Mutating a three-helix minibinder against a SnoaL-like protein

The binder covers a broad surface made mostly of beta strands, with adjoining loops, on a SnoaL-like domain-containing protein from Gammaproteobacteria. Aliphatic and aromatic side chains lie across these strands, with charged and polar groups among them.

Target sequence: MTPKQVVLGFWDAMRSNDFAKASDWLAADFEGYWPQSSELTVGRDNFTAVNAEYPANGVWEFALNSIVCEGDTVVTDVSVTDSVLKGRVITFHTVVDGLIQKQTEFWPDPFEAPAWRSQWIQVVSNN

Starting binder, 64 residues: MSFDYFFDELPPDSPEWRLARRLAEALYRQLENSDDANDRQAVRILRQILDEMDRRERRERRRR

Folding the sequences together gives this model.
């Protein structure tokens, strides 16, 4: 699978809200980073837990607006909504050996890392 | 908010840096003229990324 096909498969799995299924597209030592809160998620299980426990007004909808790529780097522009929140995320994905090795999700506004997910997250900066 | 974890392994004169900038600029160009409120969130994100890249490039030039 090309890096683009891998990332498309990942977002398709995210649309199901079965985040364990989505985690199958990630490397076992996957790193997911949120610059806005300085939160780092390491590994499939932590990724799954954070997404599954994320408070929502219903289910999450993910709409892929655009995808650009070159080599092993893929950048996606995704609208994210739970019917109340209307958000947007720009994500840089690095694909290695058919799996997403790491990704950084850029959200539009800063936020504090909330305590409810601290058991699955590392806060990596002293801000 | 910290961009450090993303950018610290991405030196401004590296091929990976140039690639990240090219891809961010490509998305920015697709969206920069849109009046859609949700698209404007994406533009805000991309501007933050590109501004940070500009800051780091200036810092690197001063070290030379």
């Amino acid at each position: 699978m090309t890096p683009k096909q891998v990332v498309l498969g990942f977002w398709d799995a995210m649309r199901s809200n079965d985040f364990a299924k989505a985690s199958d597209w990630l490397a076992a030592d996957f790193e997911g980073y949120w610059p806005q809160s300085s939160e780092l998620t390491v590994g499939r299980d932590n990724f799954t837990a954070v997404n599954a426990e994320y408070p929502a007004n219903g289910v999450w909808e993910f709409a892929l607006n655009s995808i650009v790529c070159e080599g092993d780097t893929v950048v996606t522009d995704v609208s994210v909504t739970d019917s109340v929140l209307k958000g947007r995320v720009i994500t840089f994905h690095t694909v290695v050996d058919g799996l997403i090795q790491k990704q950084t999700e850029f959200w539009p506004d800063p936020f504090e890392a909330p305590a409810w997910r601290s058991q699955w997250i590392q806060v990596v900066s002293n801000n | 908010m910290s961009f450090d974890y993303f950018f610290d392994e991405l030196p401004p004169d590296s091929p990976e840096w140039r690639l990240a900038r090219r891809l961010a600029e490509a998305l920015y160009r697709q969206l920069e003229n849109s009046d859609d409120a949700n698209d404007r969130q994406a533009v805000r994100i991309l501007r933050q990324i590109l501004d940070e890249m500009d800051r780091r490039e200036r810092r690197e030039r001063r070290r030379r």

Nothing here is measured: the structures are models, and every statement about binding comes from calculation.

The binder's first helix lies against the target's Tyr33, Phe92 and Phe106, its second crosses Val68, Glu70 and Val75, and its third runs past Arg88, Ile90 and Pro108. Each candidate carries mutations in the binder and is compared with the parent, the best design up to that point.

1. Leu19 to Ser and Asn38 to Phe leave predicted binding essentially unchanged. In the second helix, Ser19 stays against the target's Glu70 and adds a hydrogen bond to it. In the third, Phe38 gives up the asparagine's side-chain hydrogen bonds to the target's Ser79, Gly87 and Arg88, leaning on Lys86 instead, while its backbone still bonds to Arg88. Either both positions are tolerant or a gain offsets a loss. The starting design remains the parent.

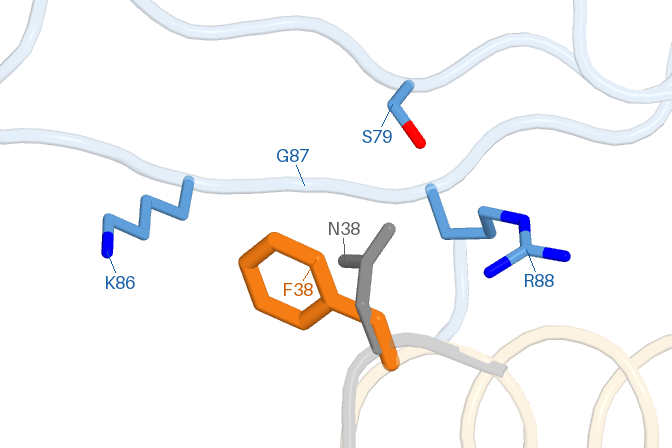
Asn38 to Phe beside the target's Ser79, Lys86, Gly87 and Arg88, with the old side chain in gray, the new one in orange and target residues in blue. In every panel, a dashed line is a polar contact in that particular model; the description keeps to bonds found in a majority of the models.

2. With Ile45 to Met and Ile49 to Glu, predicted affinity falls sharply, and the model cannot place the binder reliably. In the parent, Ile45 nestles among the target's Val89, Ile90, Phe106, Trp107 and Pro108, and Ile49, a turn further along the third helix, rests on Phe106. Methionine is hydrophobic but more flexible, and glutamate brings a charge to an aromatic surface. Either could be responsible.

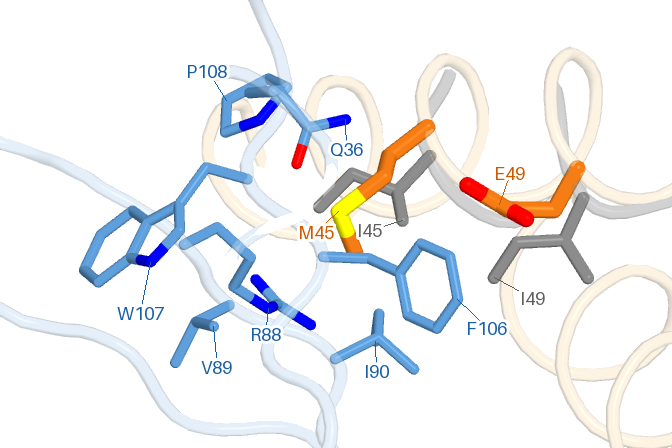
Ile45 to Met and Ile49 to Glu, overlaid on the parent's pose near the target's Ile90, Phe106, Trp107 and Pro108.

3. Met1 to Ile together with Leu23 to Asn ranks far worse, with no dependable binding mode. The parent's Met1 lies against the target's Gln36 and Pro110, while Leu23 covers Val68, Cys69, Thr73 and Val75 from the second helix. I suspect the asparagine, since burying an amide against a largely nonpolar patch is costly, though the pair does not isolate it.

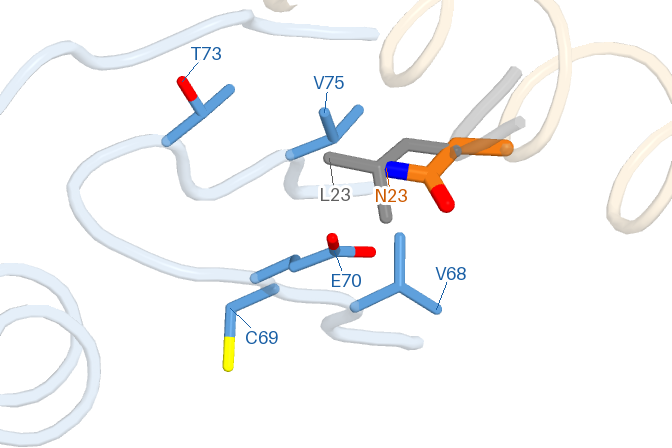
Leu23 to Asn, superposed on the parent's pose with the target's Val68, Cys69, Thr73 and Val75.

4. The candidate with Met1 to Arg and Phe6 to Pro comes out behind in the prediction. Arg1 finds no lasting partner. Phe6 spans the target's Phe92, Thr104 and Phe106, whereas proline reaches only Phe92. The binder also loses the hydrogen bonds from Ser2 to the target's Tyr33 and Pro35, and from Tyr5 to Glu31. Proline may both remove aromatic packing and distort the first helix.

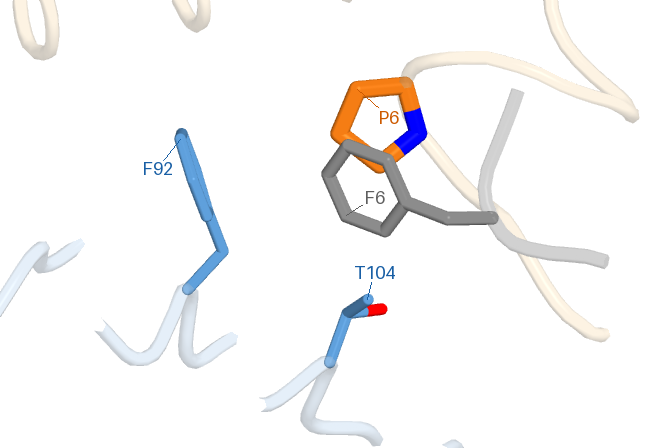
Phe6 to Pro by the target's Phe92 and Thr104, with the parent laid onto the new pose.

5. Combining Met1 to Ala with Ile45 to Ser is predicted to diminish binding greatly, and the binder's position becomes uncertain. Alanine shortens the terminal side chain that meets the target's Gln36 and Pro110. Serine puts a small hydroxyl group where isoleucine fills the space between the target's Ile90, Phe106 and Pro108, which seems the likelier source of trouble.

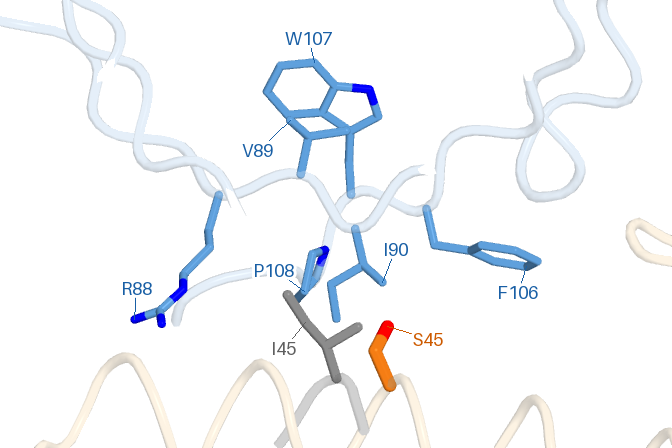
Ile45 to Ser among the target's Val89, Ile90, Phe106, Trp107 and Pro108.

6. The candidate with Glu9 to Asp and Leu19 to Val comes out ahead in the prediction. Loop residue 9 has no persistent target contact in either form. Val19 keeps the contact with the target's Glu70 and adds Thr73, so a compact branched side chain may fit this edge better. Elsewhere, the binder's Leu23 now meets Glu70 and Ser2 bonds to Asn126, although the third helix sheds some contacts. Neither mutation can claim the gain alone, and both pass into the new parent.

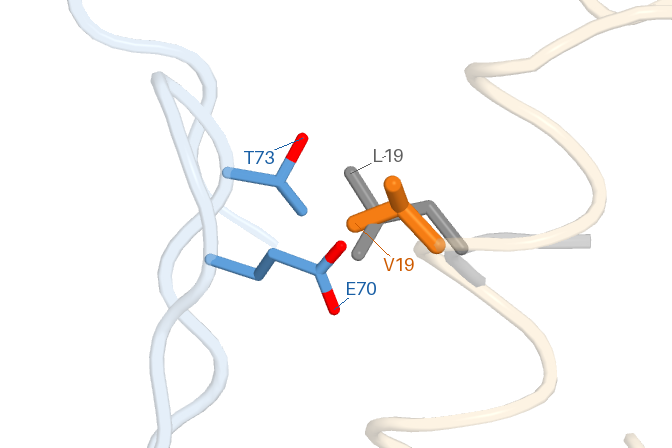
Leu19 to Val next to the target's Glu70 and Thr73.

7. Predicted binding is much reduced by Tyr5 to Asn with Phe6 to Met. Tyr5 hydrogen-bonds to the target's Glu31 and lies against Tyr33, Leu40 and Val124; asparagine manages only a bond to Asn126. Met6 retains the target's Phe106 but loses Phe92 and Thr104, and the binder's Ser2 loses its hydrogen bonds. The adjacent rings probably seat the whole N-terminal segment.

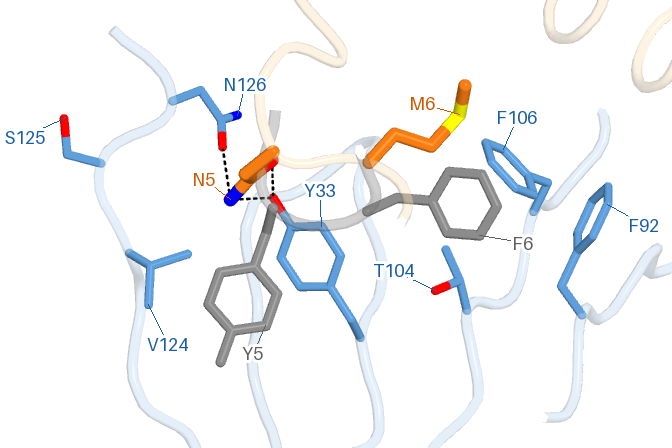
Tyr5 to Asn and Phe6 to Met, with the target's Tyr33, Phe92, Phe106, Val124 and Asn126.

8. Phe3 to Pro and Ile45 to Glu put the candidate far behind in the prediction, without a trustworthy model of the complex. The parent's Phe3 touches the target's Pro35 and Phe106, and Ile45 approaches Phe106 from the third helix. Proline removes an aromatic ring, while glutamate would have to bury a charge in a hydrophobic site near the target's acidic Asp109. Both plausibly cost something.

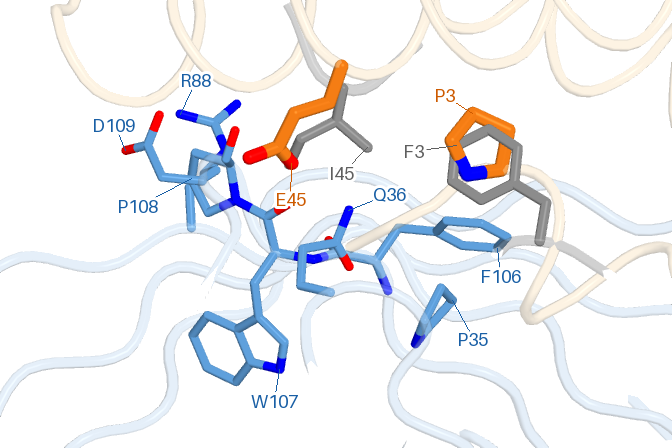
Ile45 to Glu and Phe3 to Pro, overlaid on the parent's pose near the target's Pro35, Phe106, Pro108 and Asp109.

9. Phe6 to Trp paired with Asp39 to Trp ranks much worse, and no convincing docking emerges. The larger indole has to fit where phenylalanine meets the target's Phe92, Thr104 and Phe106. At position 39, tryptophan cannot reproduce the salt bridge from the third helix to the target's Arg88. Crowding, lost charge pairing or both could explain the result.

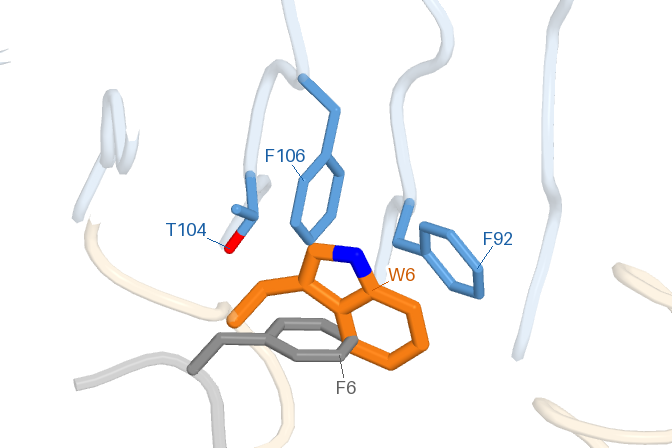
Phe6 to Trp, superposed on the parent's pose with the target's Phe92, Thr104 and Phe106.

10. Arg22 to Pro and Leu23 to Val bring a steep fall in predicted affinity and leave the complex poorly defined. Proline removes the salt bridge to the target's Glu70 and is likely to disrupt the second helix. Valine is nonpolar but shorter than leucine, and may not reach across the target's Val68, Thr73 and Val75. With proline next door, its own effect is unknown.

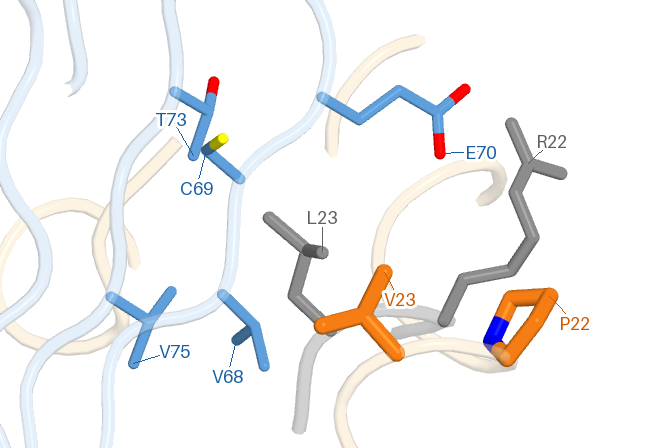
Leu23 to Val and Arg22 to Pro, laid onto the parent's pose by the target's Val68, Glu70, Thr73 and Val75.

11. Ala20 to His with Asn38 to Gly is predicted to boost binding. Alanine only grazes the target's Phe92, whereas histidine extends from the second helix to contact both Phe92 and Thr73, apparently filling spare room. Gly38 loses the side-chain bonds to the target's Ser79 and Arg88 but keeps the backbone bond to Arg88, as Phe38 does. The binder's Asp9 now forms a salt bridge with Lys102, and Arg44 engages Pro108. Histidine is the more obvious explanation, but is not tested alone. This candidate becomes the parent, with both mutations.

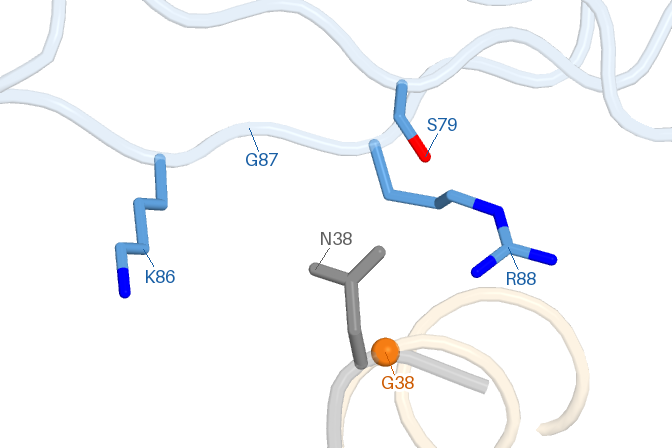
Asn38 to Gly beside the target's Ser79, Lys86, Gly87 and Arg88.

12. For Phe6 to Leu and Leu31 to Gly, predicted affinity falls. Leu6 contacts the target's Phe106 but not Phe92 or Thr104, and the binder again loses the Ser2 backbone bonds and the Tyr5 bond to Glu31. Hydrophobicity alone seems insufficient at position 6. The binder's Leu31 only brushes the target's Asp77 and Arg88, though glycine there could also loosen the second helix.

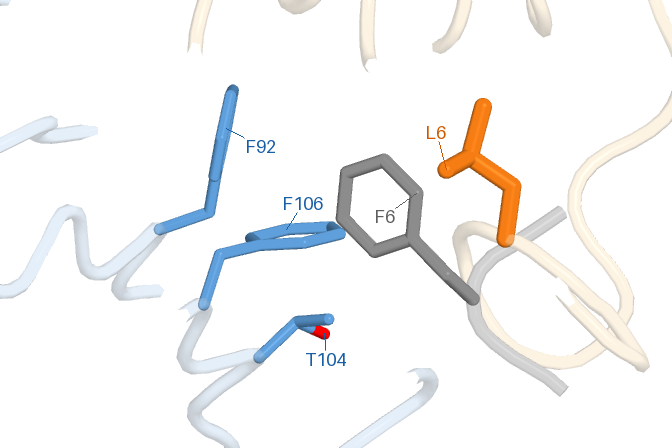
Phe6 to Leu against the target's Phe92, Thr104 and Phe106.

13. Tyr5 to Ser with Phe6 to Pro ranks worse. Serine keeps none of the tyrosine's contacts, proline touches only the target's Phe106, and the Ser2 backbone bonds disappear. The binder's Phe7 now takes up the site on Phe92, Thr104 and Phe106. That suggests the site favors a phenyl ring, although this rearrangement does not make up for the losses.

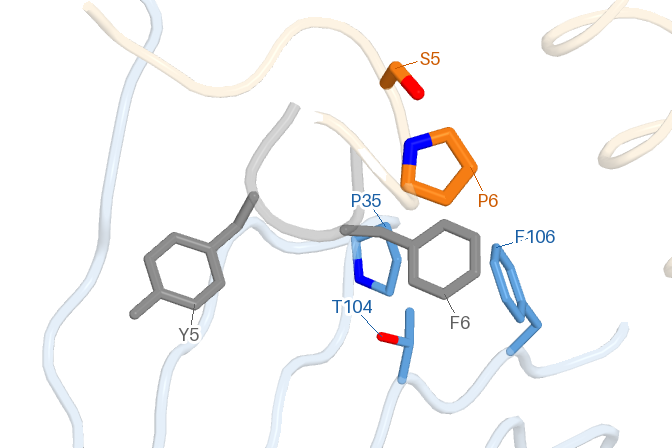
Tyr5 to Ser and Phe6 to Pro near the target's Pro35, Thr104 and Phe106, with the parent laid onto the new pose.

14. Predicted binding is reduced by Asp4 to His and Phe6 to Trp. Histidine loses the aspartate's glancing contact with the target's Asn126 and Asn127. Trp6 keeps all the phenylalanine's partners and adds the target's Tyr33, while the binder's Tyr5 no longer leans on Glu31, nor Arg44 on Pro108. The contacts do not clearly explain the drop, though the bigger ring may nudge its neighbors.

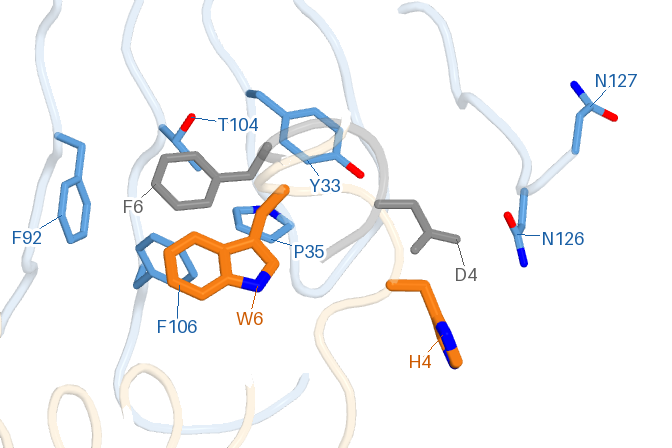
Phe6 to Trp and Asp4 to His, with the target's Tyr33, Phe92, Phe106, Asn126 and Asn127.

15. With Asp36 to Ser and Arg44 to Glu, the candidate ranks about level with the parent, which stays in place. The binder's loop residue 36 gives up only a marginal contact with the target's Arg88. Glu44 loses the arginine's salt bridge to Asp109 and its packing and hydrogen bond with Pro108. These interactions look convincing but apparently contribute little, perhaps because water competes for them.

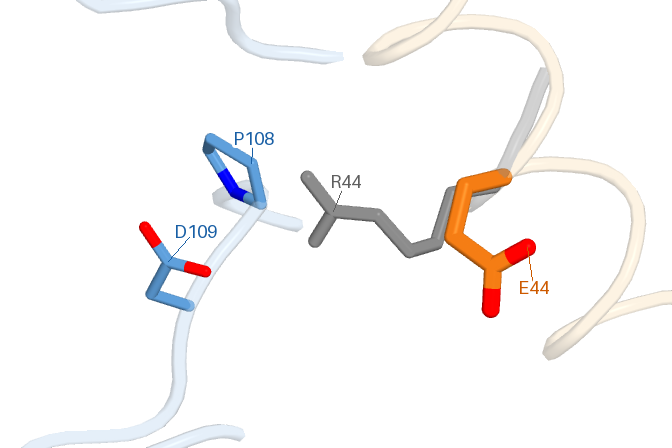
Arg44 to Glu by the target's Pro108 and Asp109.

16. Met1 to Gln and Arg44 to Gln leave predicted affinity about the same, and neither is carried forward. Gln1 hydrogen-bonds to the target's Gln36 and touches Pro110 instead of Pro35. Gln44 retains the bond to the Pro108 backbone but not the salt bridge to Asp109, which again seems dispensable. The tolerance of glutamine at position 1 also hints that the earlier Met1 candidates suffer mainly from their other mutations.

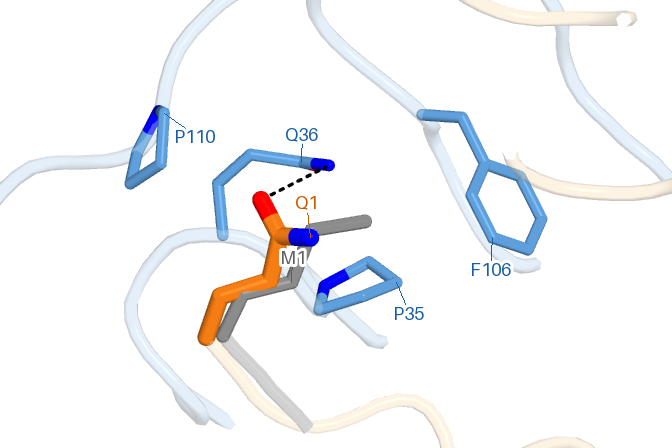
Met1 to Gln near the target's Pro35, Gln36, Phe106 and Pro110.

17. Phe6 to Thr and Ile49 to Asp are predicted to diminish binding severely, and the model settles on no credible arrangement. In the parent, both residues contact the target's Phe92 and Phe106, from the first and third helices respectively. A small polar side chain and a carboxylate would probably leave those rings poorly covered.

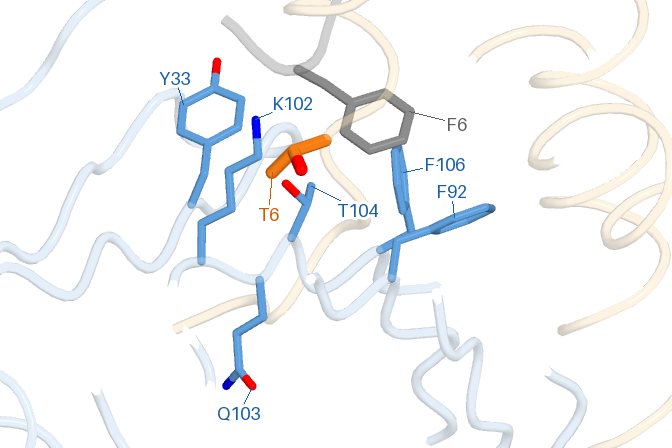
Phe6 to Thr, overlaid on the parent's pose with the target's Tyr33, Phe92, Thr104 and Phe106.

The best design overall is candidate 11, carrying Glu9 to Asp, Leu19 to Val, Ala20 to His and Asn38 to Gly. It ranks far better than the start, and its interface is predicted with confidence.

Final binder: MSFDYFFDDLPPDSPEWRVHRRLAEALYRQLENSDDAGDRQAVRILRQILDEMDRRERRERRRR

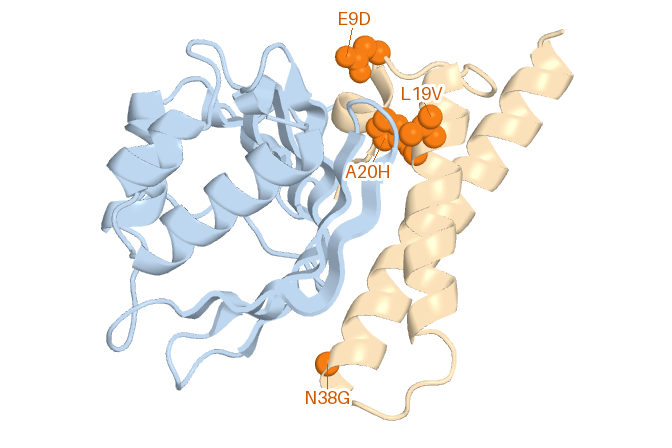
The whole final complex, with the target in pale blue, the binder in pale orange and the side chains that differ from the start as orange spheres.

Because the mutations come in pairs, preferences at single positions are inferences. The predictions favor close hydrophobic cover of the target's strands: the binder's Phe6 and Ile49 on Phe92 and Phe106, Ile45 between Ile90 and Pro108, and Leu23 over Val68 and Val75. Tyr5 supplies both a ring against the target's Tyr33 and a hydrogen bond to Glu31, and the Ser2 backbone bonds accompany a well-seated first helix. Beside the target's Thr73, the favored design has a compact valine at 19 and a histidine at 20 that reaches Phe92.

The binder's positions 1, 36, 38 and 44 appear more forgiving, with position 38 bonding through its backbone whichever side chain is tried. The salt bridges from Arg22 to the target's Glu70 and from Asp39 to Arg88 are sensible to keep, though their individual worth is unresolved. The predictions argue against polar or charged side chains at 23, 45 and 49, against prolines in the contacting helices, and against giving up the rings of Tyr5 and Phe6. At position 6, every candidate with a replacement, whether smaller, more flexible or larger, ranks worse than its parent.